The target was a CCZ1/INTU/HSP4 first Longin domain-containing protein from Rotaria, possibly a single domain of it: MTSTNERIPSSIYLIDFFIYCPLLCEKEGQEERKILYYYPSDINLDRQIRTIGYCEGLVQFTETFGFDDPCETVHFQKTRLLFHKIENDICIAMTLHIPVIERKKDDKLITDYLDENINDRIMLPILKMSYRYFILQHGTMSTIIQQGGIEELRNVLKQYFDKANSMGSQPQKTQSI

The starting design was a 63-residue helical minibinder: MTEQEELYEKLLERYERKLEEAEENGNAALAIYYAMLTRMHKDTYAKFGDTNDEVLEVYREEA

Predicted starting complex, target first:
């Protein structure tokens, strides 16, 4: 939020990007095993686990009620969660910050949400395309697990997505040379 | 020019245009993702060129 009296919308930005597999948690207390990849990497583990658990619950909820097309976005006041089941039991997801405008009226703070500036029809395909390019370069995640195990998959994902996400880690003009 | 090369260039122009639009609009999340897509698109083409039918099918679907 700027300190000016004028209304200035903030930018949409990426809060986190993660890949998880619920089946890797075989018993209570092993929730960290669900994590295949998490960006930013410096978020503490307990927070990563809570975020993934929340997303897992939402996926299960939407699978109960959305049978023609799975629900792949959830709108909150300040964030938007996008998620996609990419292979059996593996999900890819990201959380976006939603721009807000705060202004005063009669000594009260009024918050306006700019939901109309975010088009799920554009953002969700970008998430899906990141997976398609991954499998073109590395094969399916299931195949990587079969051939080299879970830790090999984690290493491949880290190398691949750390490179991609570092391109977007603000505020580089362009890195597309 | 092969079909794959033509589709590669078409998608590259689209992603670069969308990246520029996101930057002009102050949409950092879209800018991040189109920068990622541009990188992934270039890296895939650098690895395979026009020699991979699976890559061609992805380009056809996205174009």
């Amino acid at each position: 939020m700027t300190s000016t009296n004028e209304r200035i919308p903030s930018s949409i930005y990426l809060i986190d990007f993660f890949i998880y597999c619920p089946l890797l948690c075989e018993k209570e207390g092993q929730e960290e095993r669900k994590i295949l990849y998490y960006y930013p990497s410096d978020i503490n583990l307990d927070r990563q686990i809570r975020t993934i658990g929340y997303c897992e619950g939402l996926v299960q909820f939407t699978e109960t009620f959305g049978f023609d097309d799975p629900c792949e976005t959830v709108h909150f006041q300040k964030t938007r969660l996008l998620f996609h089941k990419i292979e059996n039991d593996i999900c890819i997801a990201m959380t976006l910050h939603i721009p807000v405008i705060e202004r005063k009226k009669d000594d009260k703070l009024i918050t306006d949400y700019l939901d109309e500036n975010i088009n799920d029809r554009i953002m969700l395909p970008i998430l899906k395309m990141s997976y398609r390019y991954f499998i073109l370069q590395h094969g399916t995640m299931s195949t990587i697990i079969q051939q080299g195990g879970i830790e090999e998959l984690r290493n491949v994902l880290k190398q691949y997505f750390d490179k991609a996400n570092s391109m977007g880690s603000q505020p580089q003009k362009t890195q597309s040379i | 020019m092969t079909e794959q090369e033509e589709l590669y260039e078409k998608l590259l122009e689209r992603y670069e245009r969308k990246l520029e639009e996101a930057e002009e609009n102050g949409n950092a999340a879209l800018a991040i993702y189109y920068a990622m897509l541009t990188r992934m698109h270039k890296d895939t083409y650098a690895k395979f060129g026009d020699t991979n039918d699976e890559v061609l099918e992805v380009y056809r679907e996205e174009a």

The site on the target included a helical stretch from Asn119 to Gln137 and another from Tyr160 to Ser169. Strand residues Tyr13, Leu14, Phe17, Tyr39 and Leu96 and loop residues Ser11, Ile12 and Gln172 completed it. All structures were predicted, and all binding outcomes were computed from them rather than measured. Each design carried one substitution and was compared with the baseline, the best design up to that point.

Arg39→Phe, in the binder's second helix, came out ahead of the starting design in the prediction. The starting design could not be placed reliably on the target, whereas the variant took up a defined position with Phe39 against target Lys163 and Met167. An arginine close to that lysine may have been electrostatically unfavorable, so the gain could reflect its removal as much as the new ring. This design became the baseline.

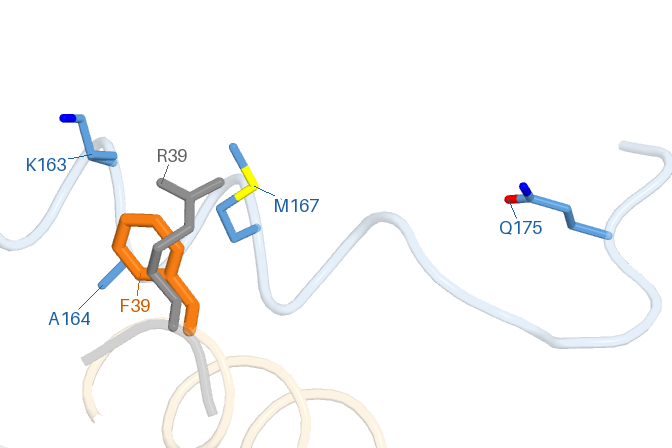
Arg39→Phe with target Lys163, Ala164 and Met167, showing the old side chain in gray, the new one in orange and target residues in blue. The close-ups each come from a single predicted structure, whose polar contacts are dashed; only those that persist from model to model count as bonds in the text.

Tyr34→Arg, in the same helix, was strongly disfavored by the calculation. Tyr34 had rested against target Ile126, and with arginine the binder had no dependable placement. A charged group was probably a poor substitute for an aromatic ring on this nonpolar surface. Tyr34 was retained.

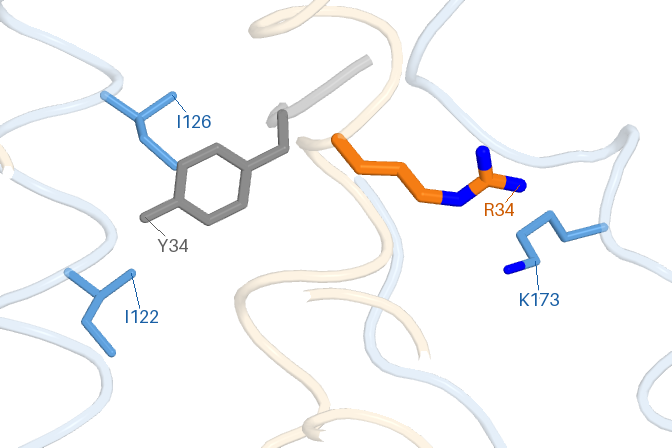
Tyr34→Arg with target Ile122, Ile126 and Lys173.

With Ala29→Glu, near the start of the second helix, the modelled interaction got weaker. Ala29 had fitted against target Ile12 and Tyr13 and formed a main-chain hydrogen bond with the backbone of Ile12. The variant's position was uncertain, which suggested that such a close approach left little room for a larger, charged side chain. The baseline kept alanine.

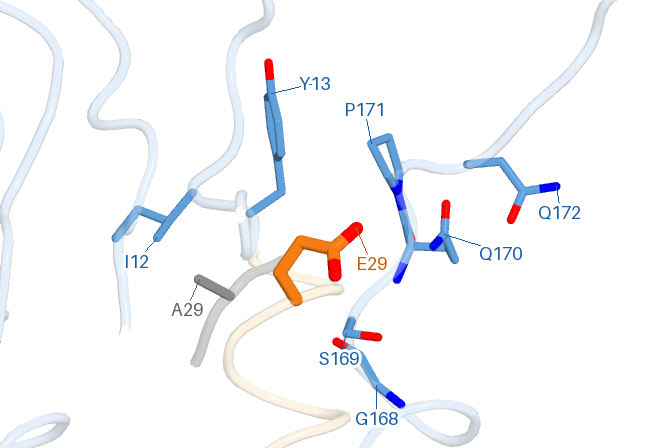
Ala29→Glu with target Ile12, Tyr13 and the segment from Gly168 to Gln172.

His41→Asn, farther along the second helix, came out behind in the prediction. His41 had both lain against target Tyr133 and hydrogen-bonded to it, while asparagine gave no well-defined complex. This baseline may have depended on the histidine contact to hold its orientation, and His41 stayed.

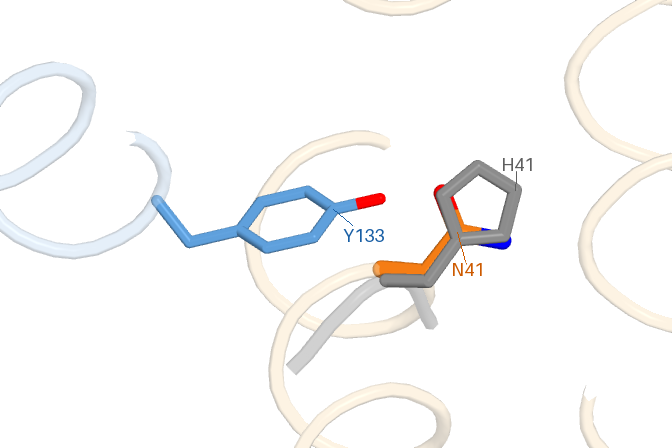
His41→Asn beside target Tyr133.

The calculation strongly favored Ile32→His, also in the second helix. Isoleucine had touched only target Gly168. Histidine reached target Leu14, Tyr39 and Asn165 as well, and formed hydrogen bonds to Asn165 and the backbone of Gly168. A flat ring with polar nitrogens appeared to suit this partly polar pocket. Elsewhere, binder Tyr15 gained packing and a hydrogen bond with target Tyr133, and binder Ala28 met target Tyr13, although binder Phe48 lost contact with target Gln137. His32 was carried forward with Phe39.

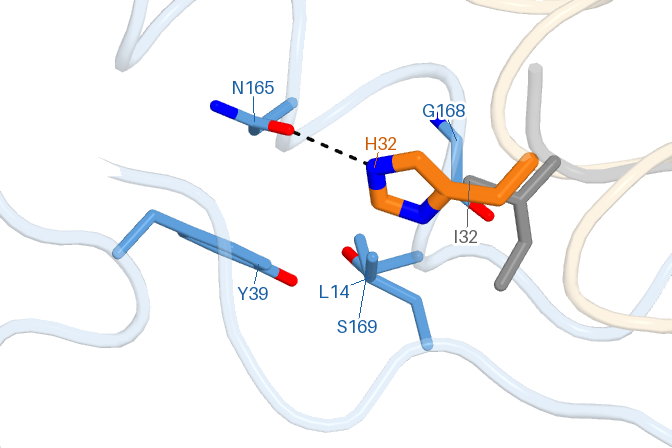
Ile32→His with target Leu14, Tyr39, Asn165 and Gly168.

At the next position, Tyr33→Gly made the modelled interaction stronger. Tyrosine had contacted target Leu14, Phe17, Met94, Met123, Ile126 and Leu127, whereas glycine only grazed Ile126. However, binder Tyr34 now reached target Ile122, and binder Met36 reached target Phe17. The bulky ring may have crowded the interface, so that removing it let neighboring residues settle, despite the usual cost of glycine in a helix. Gly33 joined the baseline.

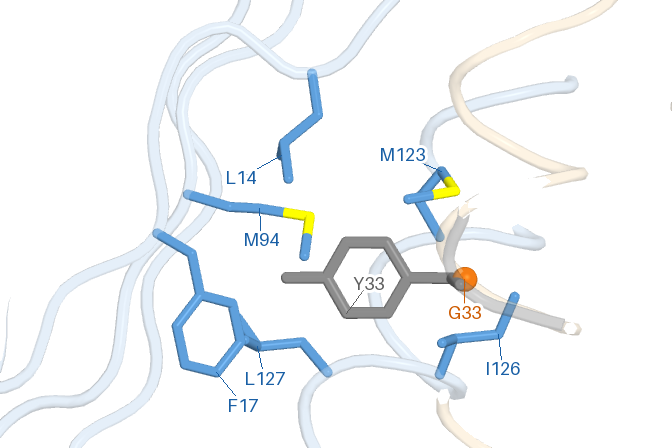
Tyr33→Gly with target Leu14, Phe17, Met94, Met123, Ile126 and Leu127.

Asp43→Tyr, later in the second helix, left the prediction about level. Asp43 had hydrogen-bonded to target Gln137 through both its side chain and its backbone. Tyrosine instead lay against target Gln137 and Tyr160, while binder Thr44 and Phe48 lost their packing with target Tyr133 and Leu136, respectively. The gains and losses plausibly offset each other, and the substitution was not kept.

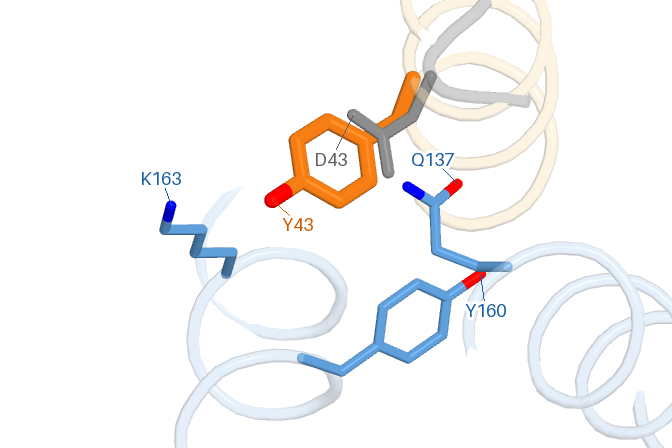
Asp43→Tyr with target Gln137, Tyr160 and Lys163.

His32→Thr was disfavored by the calculation. Threonine preserved the contact with target Gly168 and the hydrogen bond to its backbone, but no longer reached target Leu14, Tyr39 or Asn165. Among other shifts, binder Met36 lost contact with target Phe17 and Asn165. Taken with the isoleucine result, this suggested that the pocket called for both the reach and the polarity of histidine, which remained in the baseline.

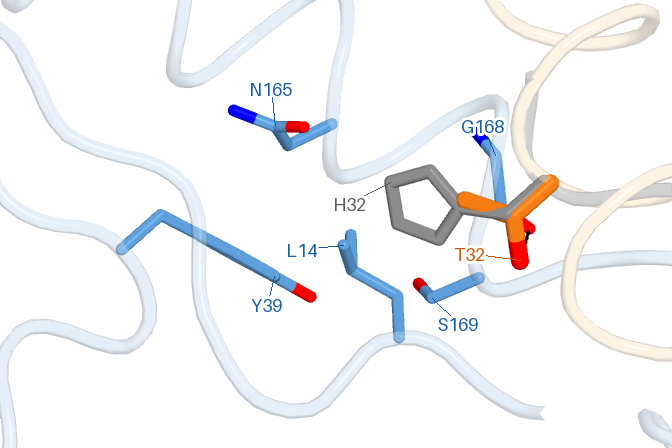
His32→Thr with target Leu14, Tyr39, Asn165 and Gly168.

Lys47→Ile, toward the end of the second helix, made no appreciable difference to the modelled interaction. Lysine's hydrogen bond to the backbone of target Gln137 gave way to packing against that residue by Ile47 and binder Phe48. Binder Asp43 and Thr44 each lost a hydrogen bond to it as well. This part of the site seemed to accept either kind of contact, and Lys47 was retained.

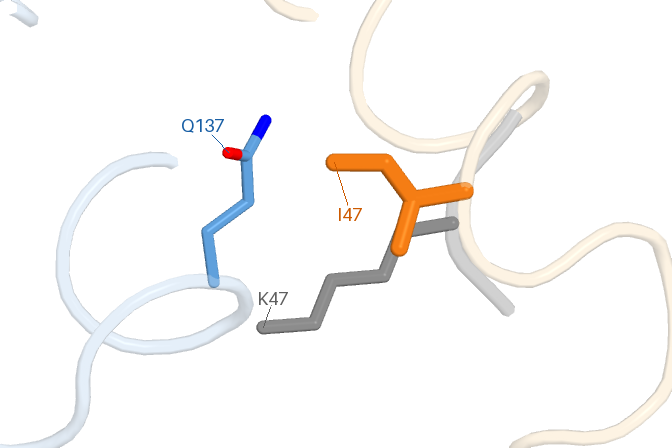
Lys47→Ile beside target Gln137.

Ala28→Ile, at the start of the second helix, was neither favored nor disfavored by the calculation. Isoleucine kept the backbone hydrogen bond with target Ile12 and the contact with target Tyr13, and added one with target Ser11. The extra nonpolar surface apparently contributed little, and the baseline was unchanged.

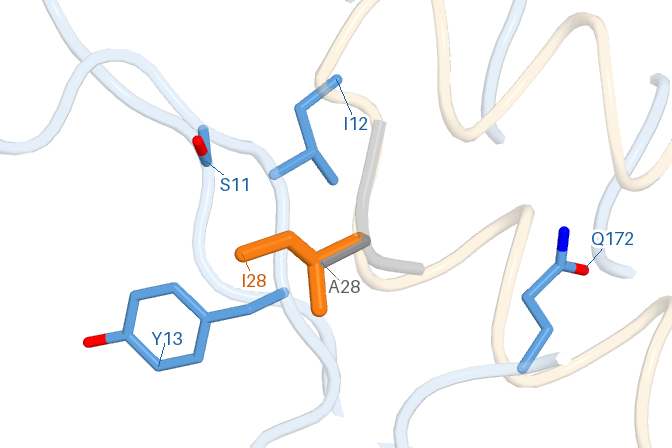
Ala28→Ile with target Ser11, Ile12 and Tyr13.

His41→Arg came out far behind in the prediction. Arginine still touched target Tyr133 but made no hydrogen bond to it. Binder Tyr15 also lost its packing against Tyr133, and target Arg132 lost both its contact with binder Val58 and its salt bridge with binder Glu62. A long, positive side chain probably disturbed this whole patch, so that the effect spread to the binder's first and third helices. His41 was kept.

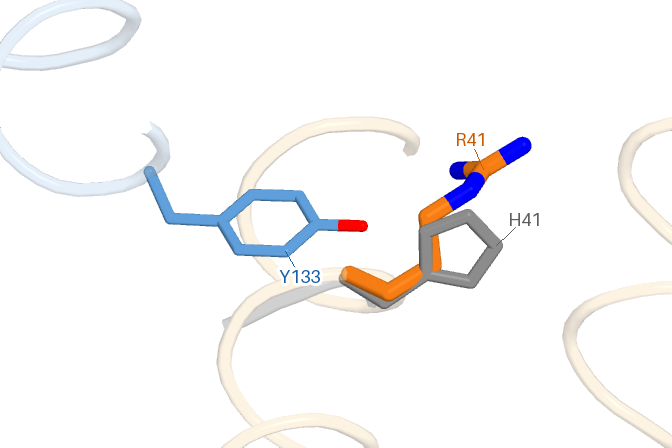
His41→Arg beside target Tyr133.

With Ala28→Glu, the modelled interaction stayed about the same. Glutamate touched target Ser11 and hydrogen-bonded to it, while the contacts with target Ile12 and Tyr13 persisted. Since alanine, isoleucine and glutamate fared alike, the backbone hydrogen bond they shared likely mattered more than the side chain. Ala28 remained.

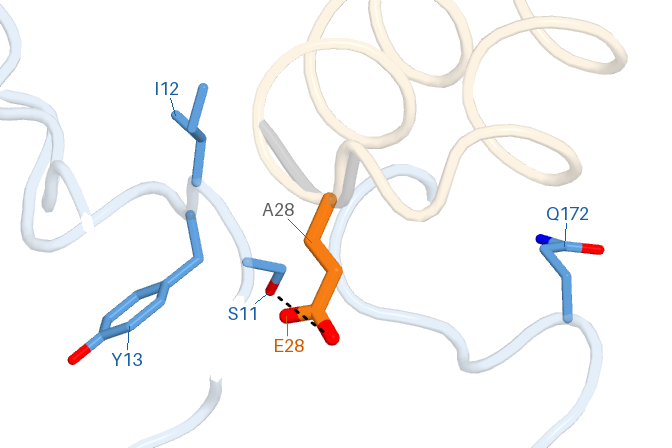
Ala28→Glu with target Ser11, Ile12 and Tyr13.

His41→Asn, repeated on the baseline containing His32 and Gly33, came out about even in the prediction. Asparagine lay against target Tyr133 without histidine's hydrogen bond. Also lost were the contact of binder Met40 with target Ala164, the hydrogen bond of binder Thr44 with target Gln137, and the salt bridge of binder Glu62 with target Arg132. Better anchoring elsewhere may have let the binder absorb a substitution that had earlier been costly. It was not adopted.

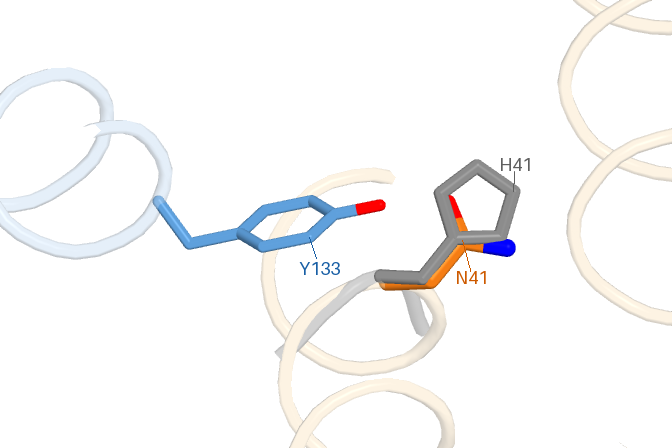
His41→Asn with target Tyr133.

Glu62→Ala, in the binder's third helix, had little effect on the computed outcome. Alanine stayed in contact with target Met129 but could not form the salt bridge with target Arg132, and binder Thr44 lost its contacts with target Tyr133 and Gln137. That salt bridge appeared dispensable, perhaps because binder Glu61 also paired with Arg132 in the baseline. Glu62 was left in place.

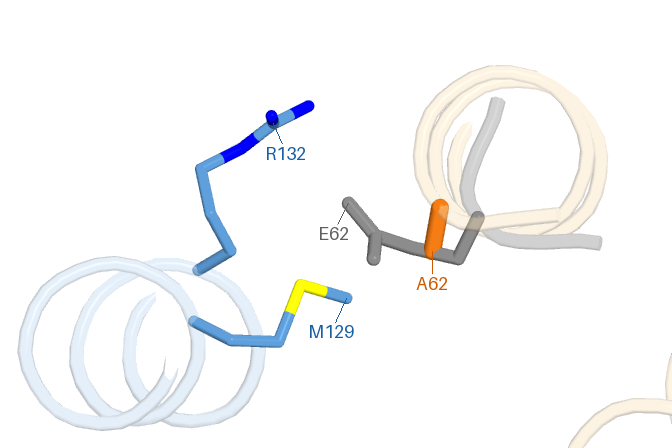
Glu62→Ala with target Met129 and Arg132.

The calculation placed Phe39→Ser roughly level with the baseline. Phenylalanine had covered target Lys163, Ala164 and Met167, of which serine touched only Met167. Among the accompanying changes, binder Asp43 exchanged its hydrogen bonds to target Gln137 for a salt bridge with Lys163, which may have compensated. The ring was thus not essential on this baseline, consistent with the earlier gain having come from removing arginine. Phe39 was retained.

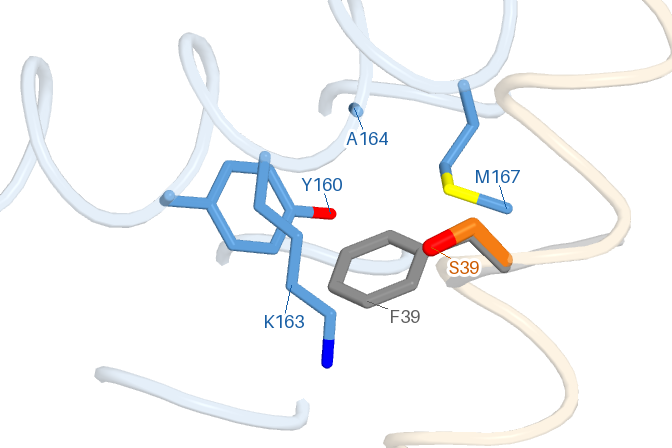
Phe39→Ser with target Tyr160, Lys163, Ala164 and Met167.

Val58→Glu, in the third helix, weakened the modelled interaction. Valine had sat against target Arg132 and Leu136. Glutamate kept both contacts, reached target Met129 and formed a salt bridge with Arg132, while binder Asp43 lost its backbone hydrogen bond to target Gln137. The contacts alone did not explain the decline. Possible costs were the partial burial of a charge beside Leu136 and repulsion from binder Glu61 and Glu62. Val58 stayed.

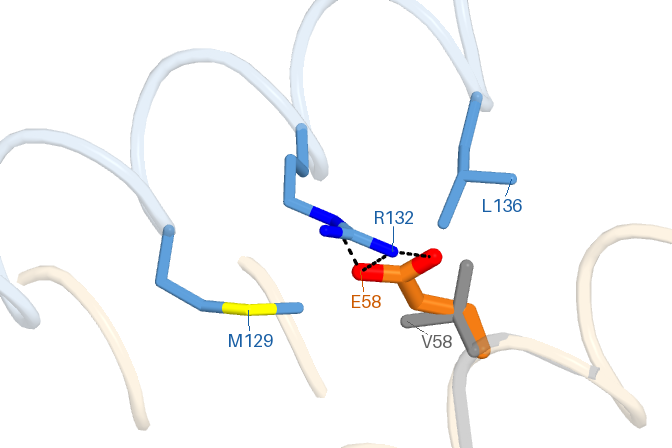
Val58→Glu with target Met129, Arg132 and Leu136.

The best design overall combined Arg39→Phe, Ile32→His and Tyr33→Gly, gave a confidently modelled interface, and came out far ahead of the start in the prediction: MTEQEELYEKLLERYERKLEEAEENGNAALAHGYAMLTFMHKDTYAKFGDTNDEVLEVYREEA

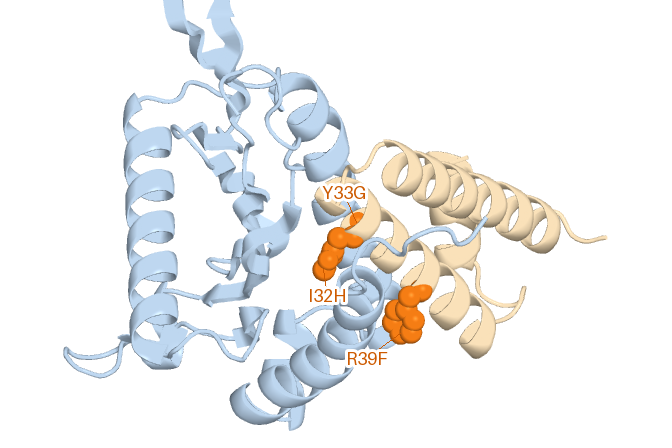
The whole complex, with the target in pale blue, the binder in pale orange and the side chains that differ from the start as orange spheres.

Overall, the predictions favored a binder whose second helix lay close along the site. The clearest preferences were for histidine at position 32, packing and hydrogen-bonding in the pocket around target Asn165 and Gly168, and for glycine over tyrosine at 33. They also favored a small alanine at 29 against target Ile12 and Tyr13, an aromatic tyrosine at 34 over target Ile122 and Ile126, and a nonpolar valine at 58 beside target Leu136. Histidine was the most dependable residue at 41, facing target Tyr133. Binder Leu30, Met36, Leu37 and Met40 supplied further nonpolar packing but were not varied.

Binder positions 28, 43, 47 and 62 tolerated the alternatives tried, and position 39 accepted phenylalanine or serine. The predictions argued against arginine at 34, 39 or 41, glutamate at 29 or 58, and isoleucine or threonine at 32. Added contacts did not by themselves improve predicted binding, which appeared to depend more on matching each side chain's size and charge to the target surface it faced.